A tryptophan on the last strand of a Thermotogota 2,3-diphosphoglycerate-dependent phosphoglycerate mutase marks the site where a 64-residue minibinder meets this target. The binder's second strand pairs with that target strand, flanked by the binder's first strand and third helix. All structures and effects on binding are computed rather than measured.

Target sequence: MKRTTIFLTRHASTLWNEEARFQGSLNSPLSLKGRDQARQLGLVIRELSPEVLCTSTQLRSQETGAIALEAAGLSLSIDRYPELNEISLGYWEGKTAAWVKERDAEVFKEYVQNPQTFKHPNGEGFQDVLSRALAGMEKILEIHSGKRVWVITHGFVLIALLIYLRNIPAEHYALKMRLPGNAEVLHTTWLR

Starting binder: MTLNEFLKKSKYYEDLKDAFSVKEQPGGWYYVLFSEEYNDSDGEEIDKLLSMIEEVIEEYEKAR

Folding the sequences together gives this model.
Amino acid sequence: MKRTTIFLTRHASTLWNEEARFQGSLNSPLSLKGRDQARQLGLVIRELSPEVLCTSTQLRSQETGAIALEAAGLSLSIDRYPELNEISLGYWEGKTAAWVKERDAEVFKEYVQNPQTFKHPNGEGFQDVLSRALAGMEKILEIHSGKRVWVITHGFVLIALLIYLRNIPAEHYALKMRLPGNAEVLHTTWLR
Amino acid sequence: MTLNEFLKKSKYYEDLKDAFSVKEQPGGWYYVLFSEEYNDSDGEEIDKLLSMIEEVIEEYEKAR
Repeated sequence: MKRTTIFLTRHASTLWNEEARFQGSLNSPLSLKGRDQARQLGLVIRELSPEVLCTSTQLRSQETGAIALEAAGLSLSIDRYPELNEISLGYWEGKTAAWVKERDAEVFKEYVQNPQTFKHPNGEGFQDVLSRALAGMEKILEIHSGKRVWVITHGFVLIALLIYLRNIPAEHYALKMRLPGNAEVLHTTWLR
Repeated sequence: MTLNEFLKKSKYYEDLKDAFSVKEQPGGWYYVLFSEEYNDSDGEEIDKLLSMIEEVIEEYEKAR
């Protein structure tokens, strides 16, 4: 069998992360804090000996990767996957969590407390994100079988993948899952 | 027969029991999750466990 290592990373902090605004299919630039996170991520990831970088097509993931590679002095091929893009959140995009909580309390409660059943009335739901994220992971595994692959994606994508891969029951989400931090690296092992 | 049932008959059973779980994916991929007791294990220990897991899965695939 071949071993494929995938380092799953959430992009570095953006202006909208620091303002507690939903981004979804929209984008905001990395904050000054986020740029520092990306530089430190480059130093961390260098020690993991990645052979390839795969990002979503969204600019915040690409910017995180570019800054990290420069800081690390690494030259990697970069593949881009729309399957790894953040959940589309429709009219929540650009709004603060406080604004959404006040106007869409029940849908917001489900988003926070039970993402496995979440479906945005004007965007995507958990199953939509999980299905395309798994398809993206399968493409990466087929193309980069046996390699050490660095992946930069988004918070909801990581939650969906981890809930599925770790078999986390919905009633245990609050006890078993936390949102990966900006620039956090998660190690995954795949055999075929 | 499941992979866990097959493992009970493997020569590696005593080394691997309760050490890991796997999730089979489309395309013949296995996602490997180690038990939490291995969170602080060094890379050599993890590599040895993975070598045993690979052999067990290869034998399992031949048998099904």

Each mutant carries an edit to the binder and is compared with the reference, the best design up to that point.

For binding to the target, L33→Y is predicted to be neutral. On the second strand, leucine only grazes target R166, whereas tyrosine rests against it. Binder Q25 meanwhile loses its hydrogen bond to target Y164, perhaps offsetting the gain. The starting design remains the reference.

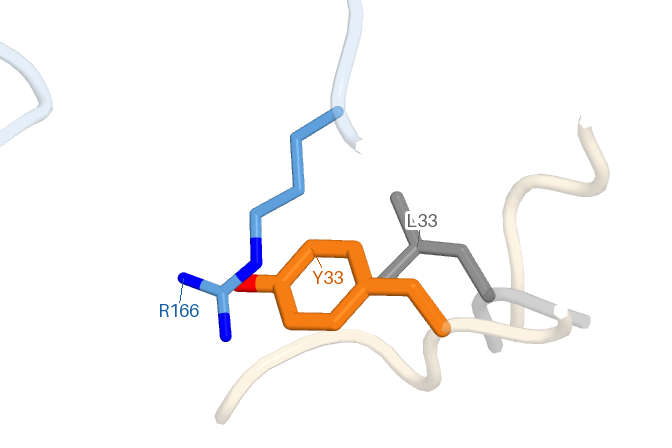
L33→Y beside target R166, with the old side chain in gray, the new one in orange and the target in blue. Only one of the repeated predictions is pictured each time, with dashes for its possible hydrogen bonds; the text goes by what most predictions agree on, which may be fewer bonds.

With Y31→A, predicted binding improves, and this mutant becomes the reference. The second-strand tyrosine lies against target L165, T188 and W190, while alanine touches only W190. Further along, however, binder L33 now meets target L162 and R166, and binder F34 forms a backbone hydrogen bond with target H187. Removing the ring probably lets the strands pair more fully, outweighing some contacts lost elsewhere.

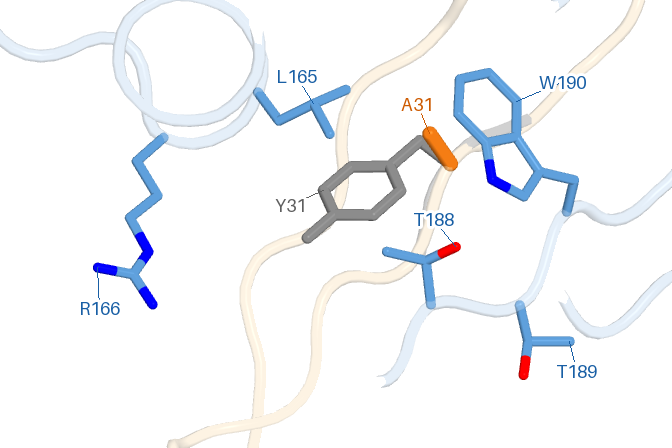
Y31→A with target L165, T188 and W190.

In the V32→T mutant, modelled binding is weaker than in the reference. Valine pairs its backbone with target T189 and touches target L191; threonine instead meets target W190 in a shifted pose. The side chains are similar in shape, so the polar hydroxyl may be what unsettles the strand pairing.

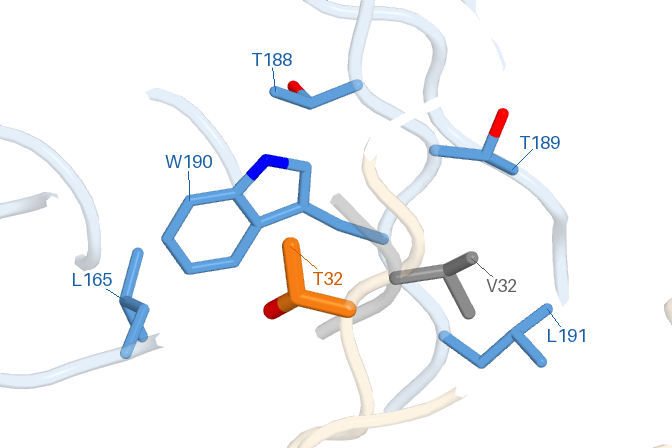
V32→T with target T189, W190 and L191.

The model indicates that L33→G weakens the interface. Glycine gives up leucine's contacts with target L162 and R166, and the neighbouring backbone bond from binder F34 to target H187 disappears. A substantial side chain, whether leucine or the earlier tyrosine, seems to steady this stretch of strand.

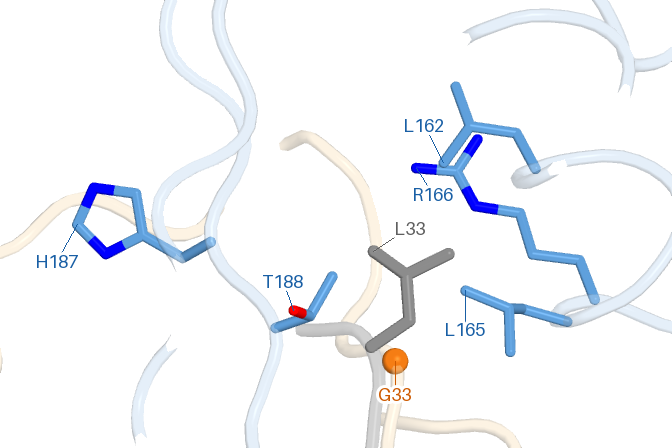
L33→G with target L162, R166 and H187.

For binding, F34→H is predicted to be strongly detrimental. Phenylalanine lies against target H187 and pairs with its backbone. Histidine instead contacts target L165 and R166, hydrogen-bonding to the L165 backbone as the pose shifts. The polar ring may favor an arrangement that sacrifices this end of the strand pairing.

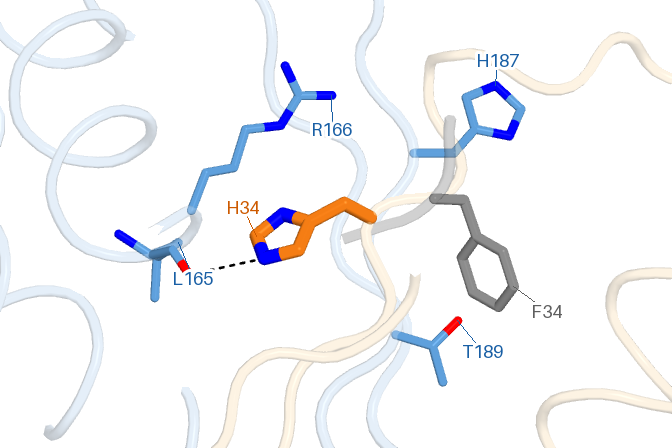
F34→H with target L165, R166 and H187.

With Q25→K, computed binding is essentially unchanged, and the reference stands. The first-strand glutamine hydrogen-bonds to target Y164 and touches both that ring and target W190. Lysine forms a salt bridge with target E138 in a shifted pose, where binder W29 leaves target L141 and W190. The gains and losses appear to cancel.

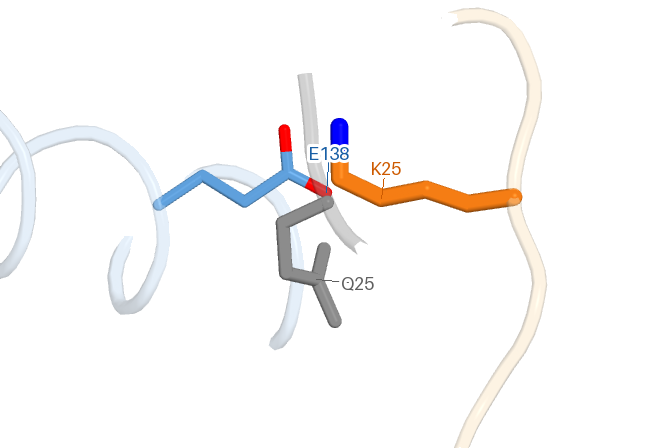
Q25→K with target E138, the old binder superimposed on the new pose.

In the Q25→M mutant, predicted binding is stronger than in the reference, and the edit is carried forward. Methionine keeps the contacts with target Y164 and W190 but lacks the hydrogen bond. A flexible, nonpolar side chain plausibly suits these aromatic surfaces better than an amide does.

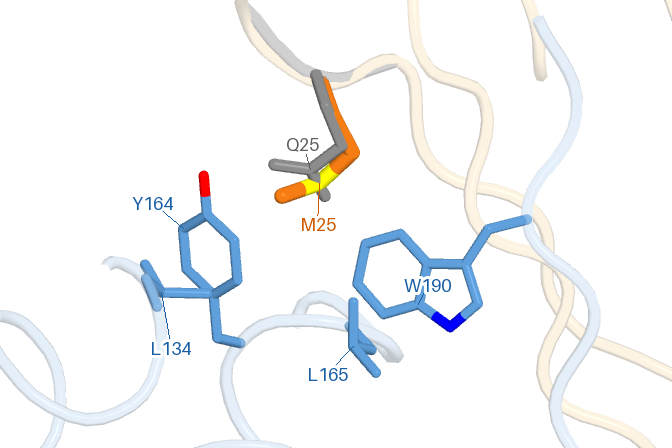
Q25→M with target L134, Y164, L165 and W190.

According to the model, N39→H leaves the interface about as strong as before, and the edit is not retained. The loop asparagine hydrogen-bonds to the backbone of target V185 and touches target V185 and L186. Histidine keeps only the L186 contact, suggesting that the hydrogen bond contributes little on balance.

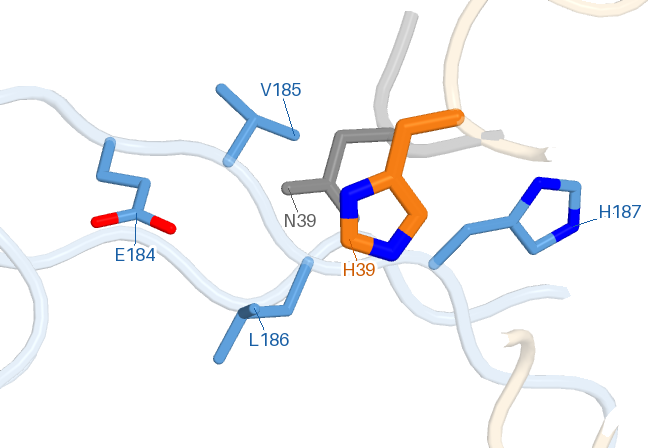
N39→H with target V185 and L186.

For binding, E54→Y is computed to be detrimental. On the third helix, glutamate forms a salt bridge with target R3 and contacts target M1 and L191. Tyrosine retains only L191, and binder S51 also loses its hydrogen bond to R3. The loss of polar partners for this arginine is the likely cost.

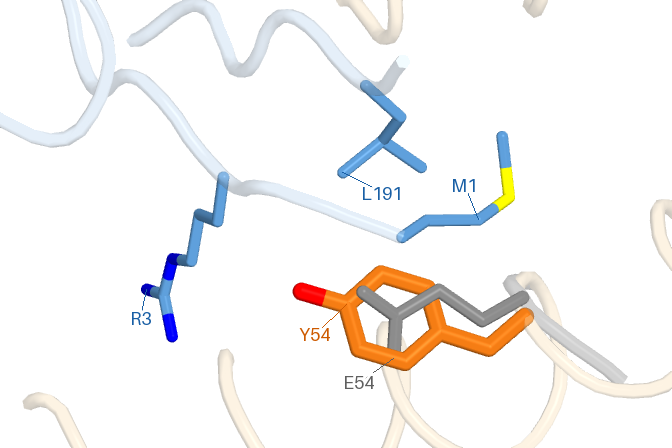
E54→Y with target M1, R3 and L191.

With D40→Q, predicted binding improves, making this mutant the reference. The loop aspartate scarcely reaches target V44 and L48, whereas glutamine settles against V44, and the backbone of binder Y38 gains a hydrogen bond to target H187. A longer, uncharged side chain is probably easier to accommodate beside this nonpolar patch of helix.

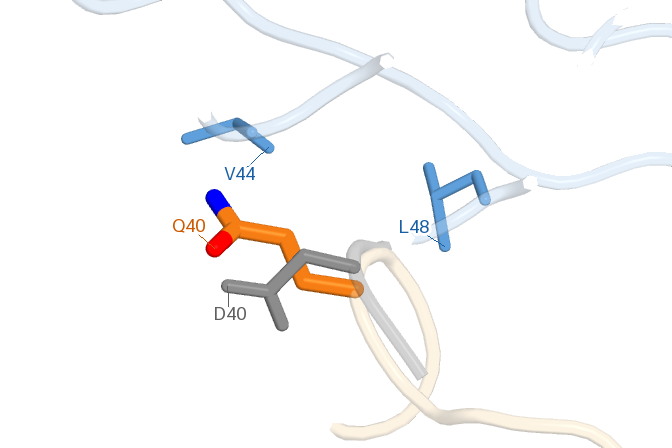
D40→Q with target V44 and L48.

In the V32→G mutant, modelled binding is far weaker than in the reference. Valine rests on target T189 and shares a backbone hydrogen bond with it, but glycine holds no lasting contact. Binder W29 also parts from target L141 and W190. Together with the threonine result, this suggests that the pairing needs a residue that is both nonpolar and inclined to form strands.

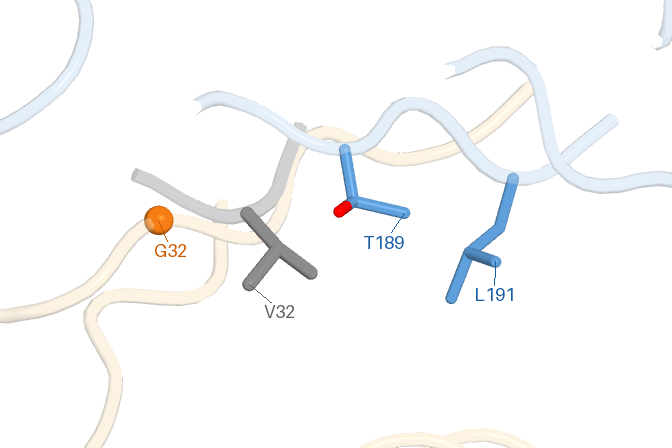
V32→G with target T189 and L191.

The model finds that A31→P weakens the interface. Proline adds target L165 to alanine's contact with target W190, but binder V32 no longer rests against target T189, and binder Y38 loses its bond to target H187. Proline's constrained backbone and missing amide hydrogen may distort the strand.

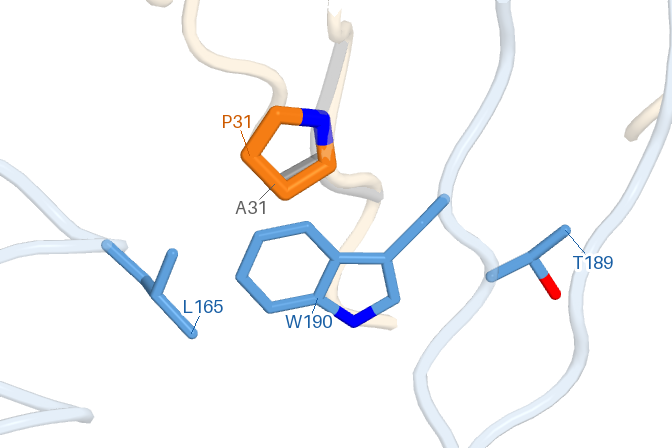
A31→P with target L165, T189 and W190.

For binding, A31→V is predicted to be detrimental. Valine also reaches target L165 while keeping target W190, and binder V32 again loses its close fit against target T189. Since valine ordinarily suits strands, size is the likelier explanation: tyrosine, proline and valine all touch L165, and all fare worse than alanine.

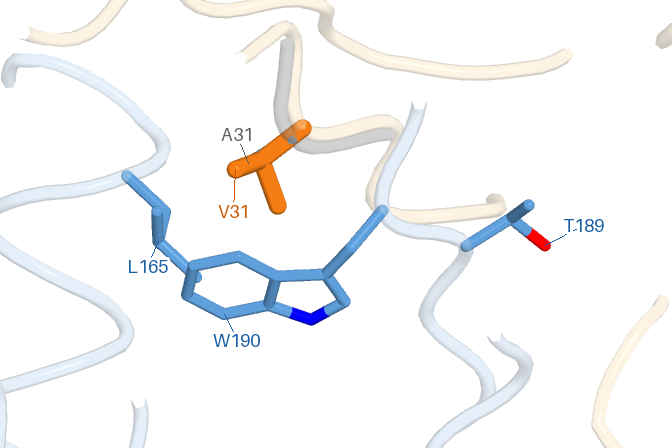
A31→V with target L165, T189 and W190.

With Y30→H, computed binding deteriorates sharply. Histidine preserves this strand position's backbone bond with target L191 but loses tyrosine's contact with target M1. In the loop, binder Y38 loses its bond to target H187, and binder N39 no longer nestles against target V185. The larger ring may help seat the strand, although these modest changes do not fully explain so large a drop.

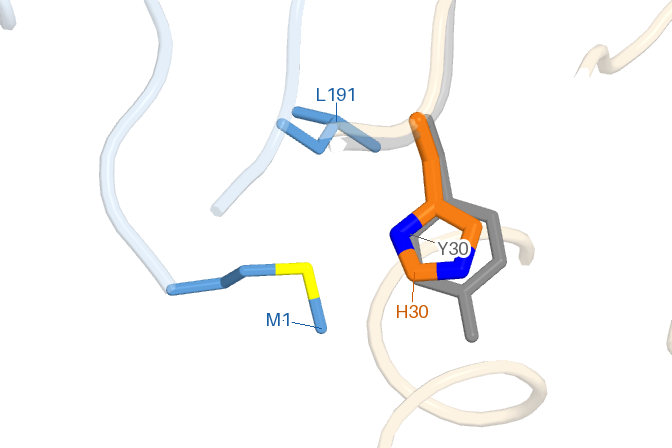
Y30→H with target M1 and L191.

In the M25→W mutant, predicted binding is far weaker than in the reference. Tryptophan keeps methionine's contacts with target Y164 and W190 and adds target L134, M137 and L165, while binder Y38 loses its bond to target H187. The contacts alone do not account for the decline; the rigid indole may be too bulky where flexible side chains are tolerated.

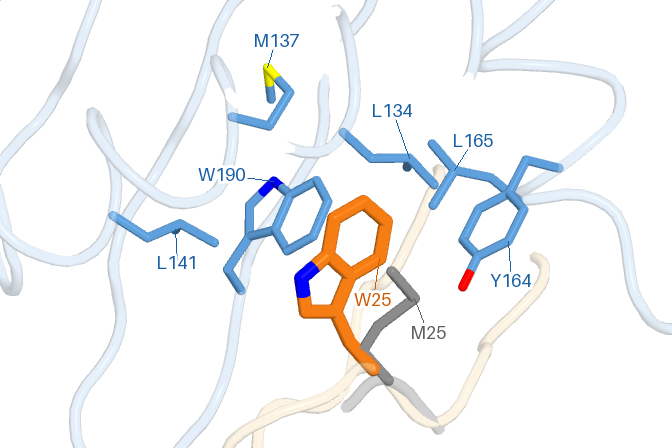
M25→W with target L134, M137, Y164, L165 and W190.

The best design overall is Q25→M/Y31→A/D40→Q. It is predicted to bind far better than the starting binder, and its interface is modelled with confidence.

Final binder: MTLNEFLKKSKYYEDLKDAFSVKEMPGGWYAVLFSEEYNQSDGEEIDKLLSMIEEVIEEYEKAR

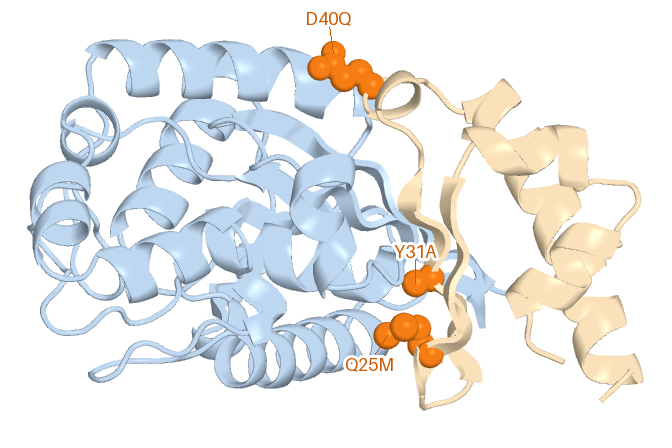
The final complex, with the target in pale blue, the binder in pale orange and the side chains of Q25→M/Y31→A/D40→Q as orange spheres.

Against this target, the predictions favor a binder strand whose positions 30, 32 and 34 pair through the backbone with target L191, T189 and H187. Tyrosine, valine and phenylalanine, respectively, do better there than the smaller or more polar replacements tried. Between them, position 31 is best kept as small as alanine, while position 33 benefits from a side chain such as leucine that reaches target L162 and R166.

Around that strand, the predictions favor a flexible, nonpolar residue at binder position 25 against target Y164 and W190, an uncharged glutamine at 40 beside target V44, and an acidic residue at 54 facing target R3. They disfavor glycine or proline in the middle of the strand, histidine at 30 or 34, and extra bulk at 25 or 31, even when that bulk touches more of the target.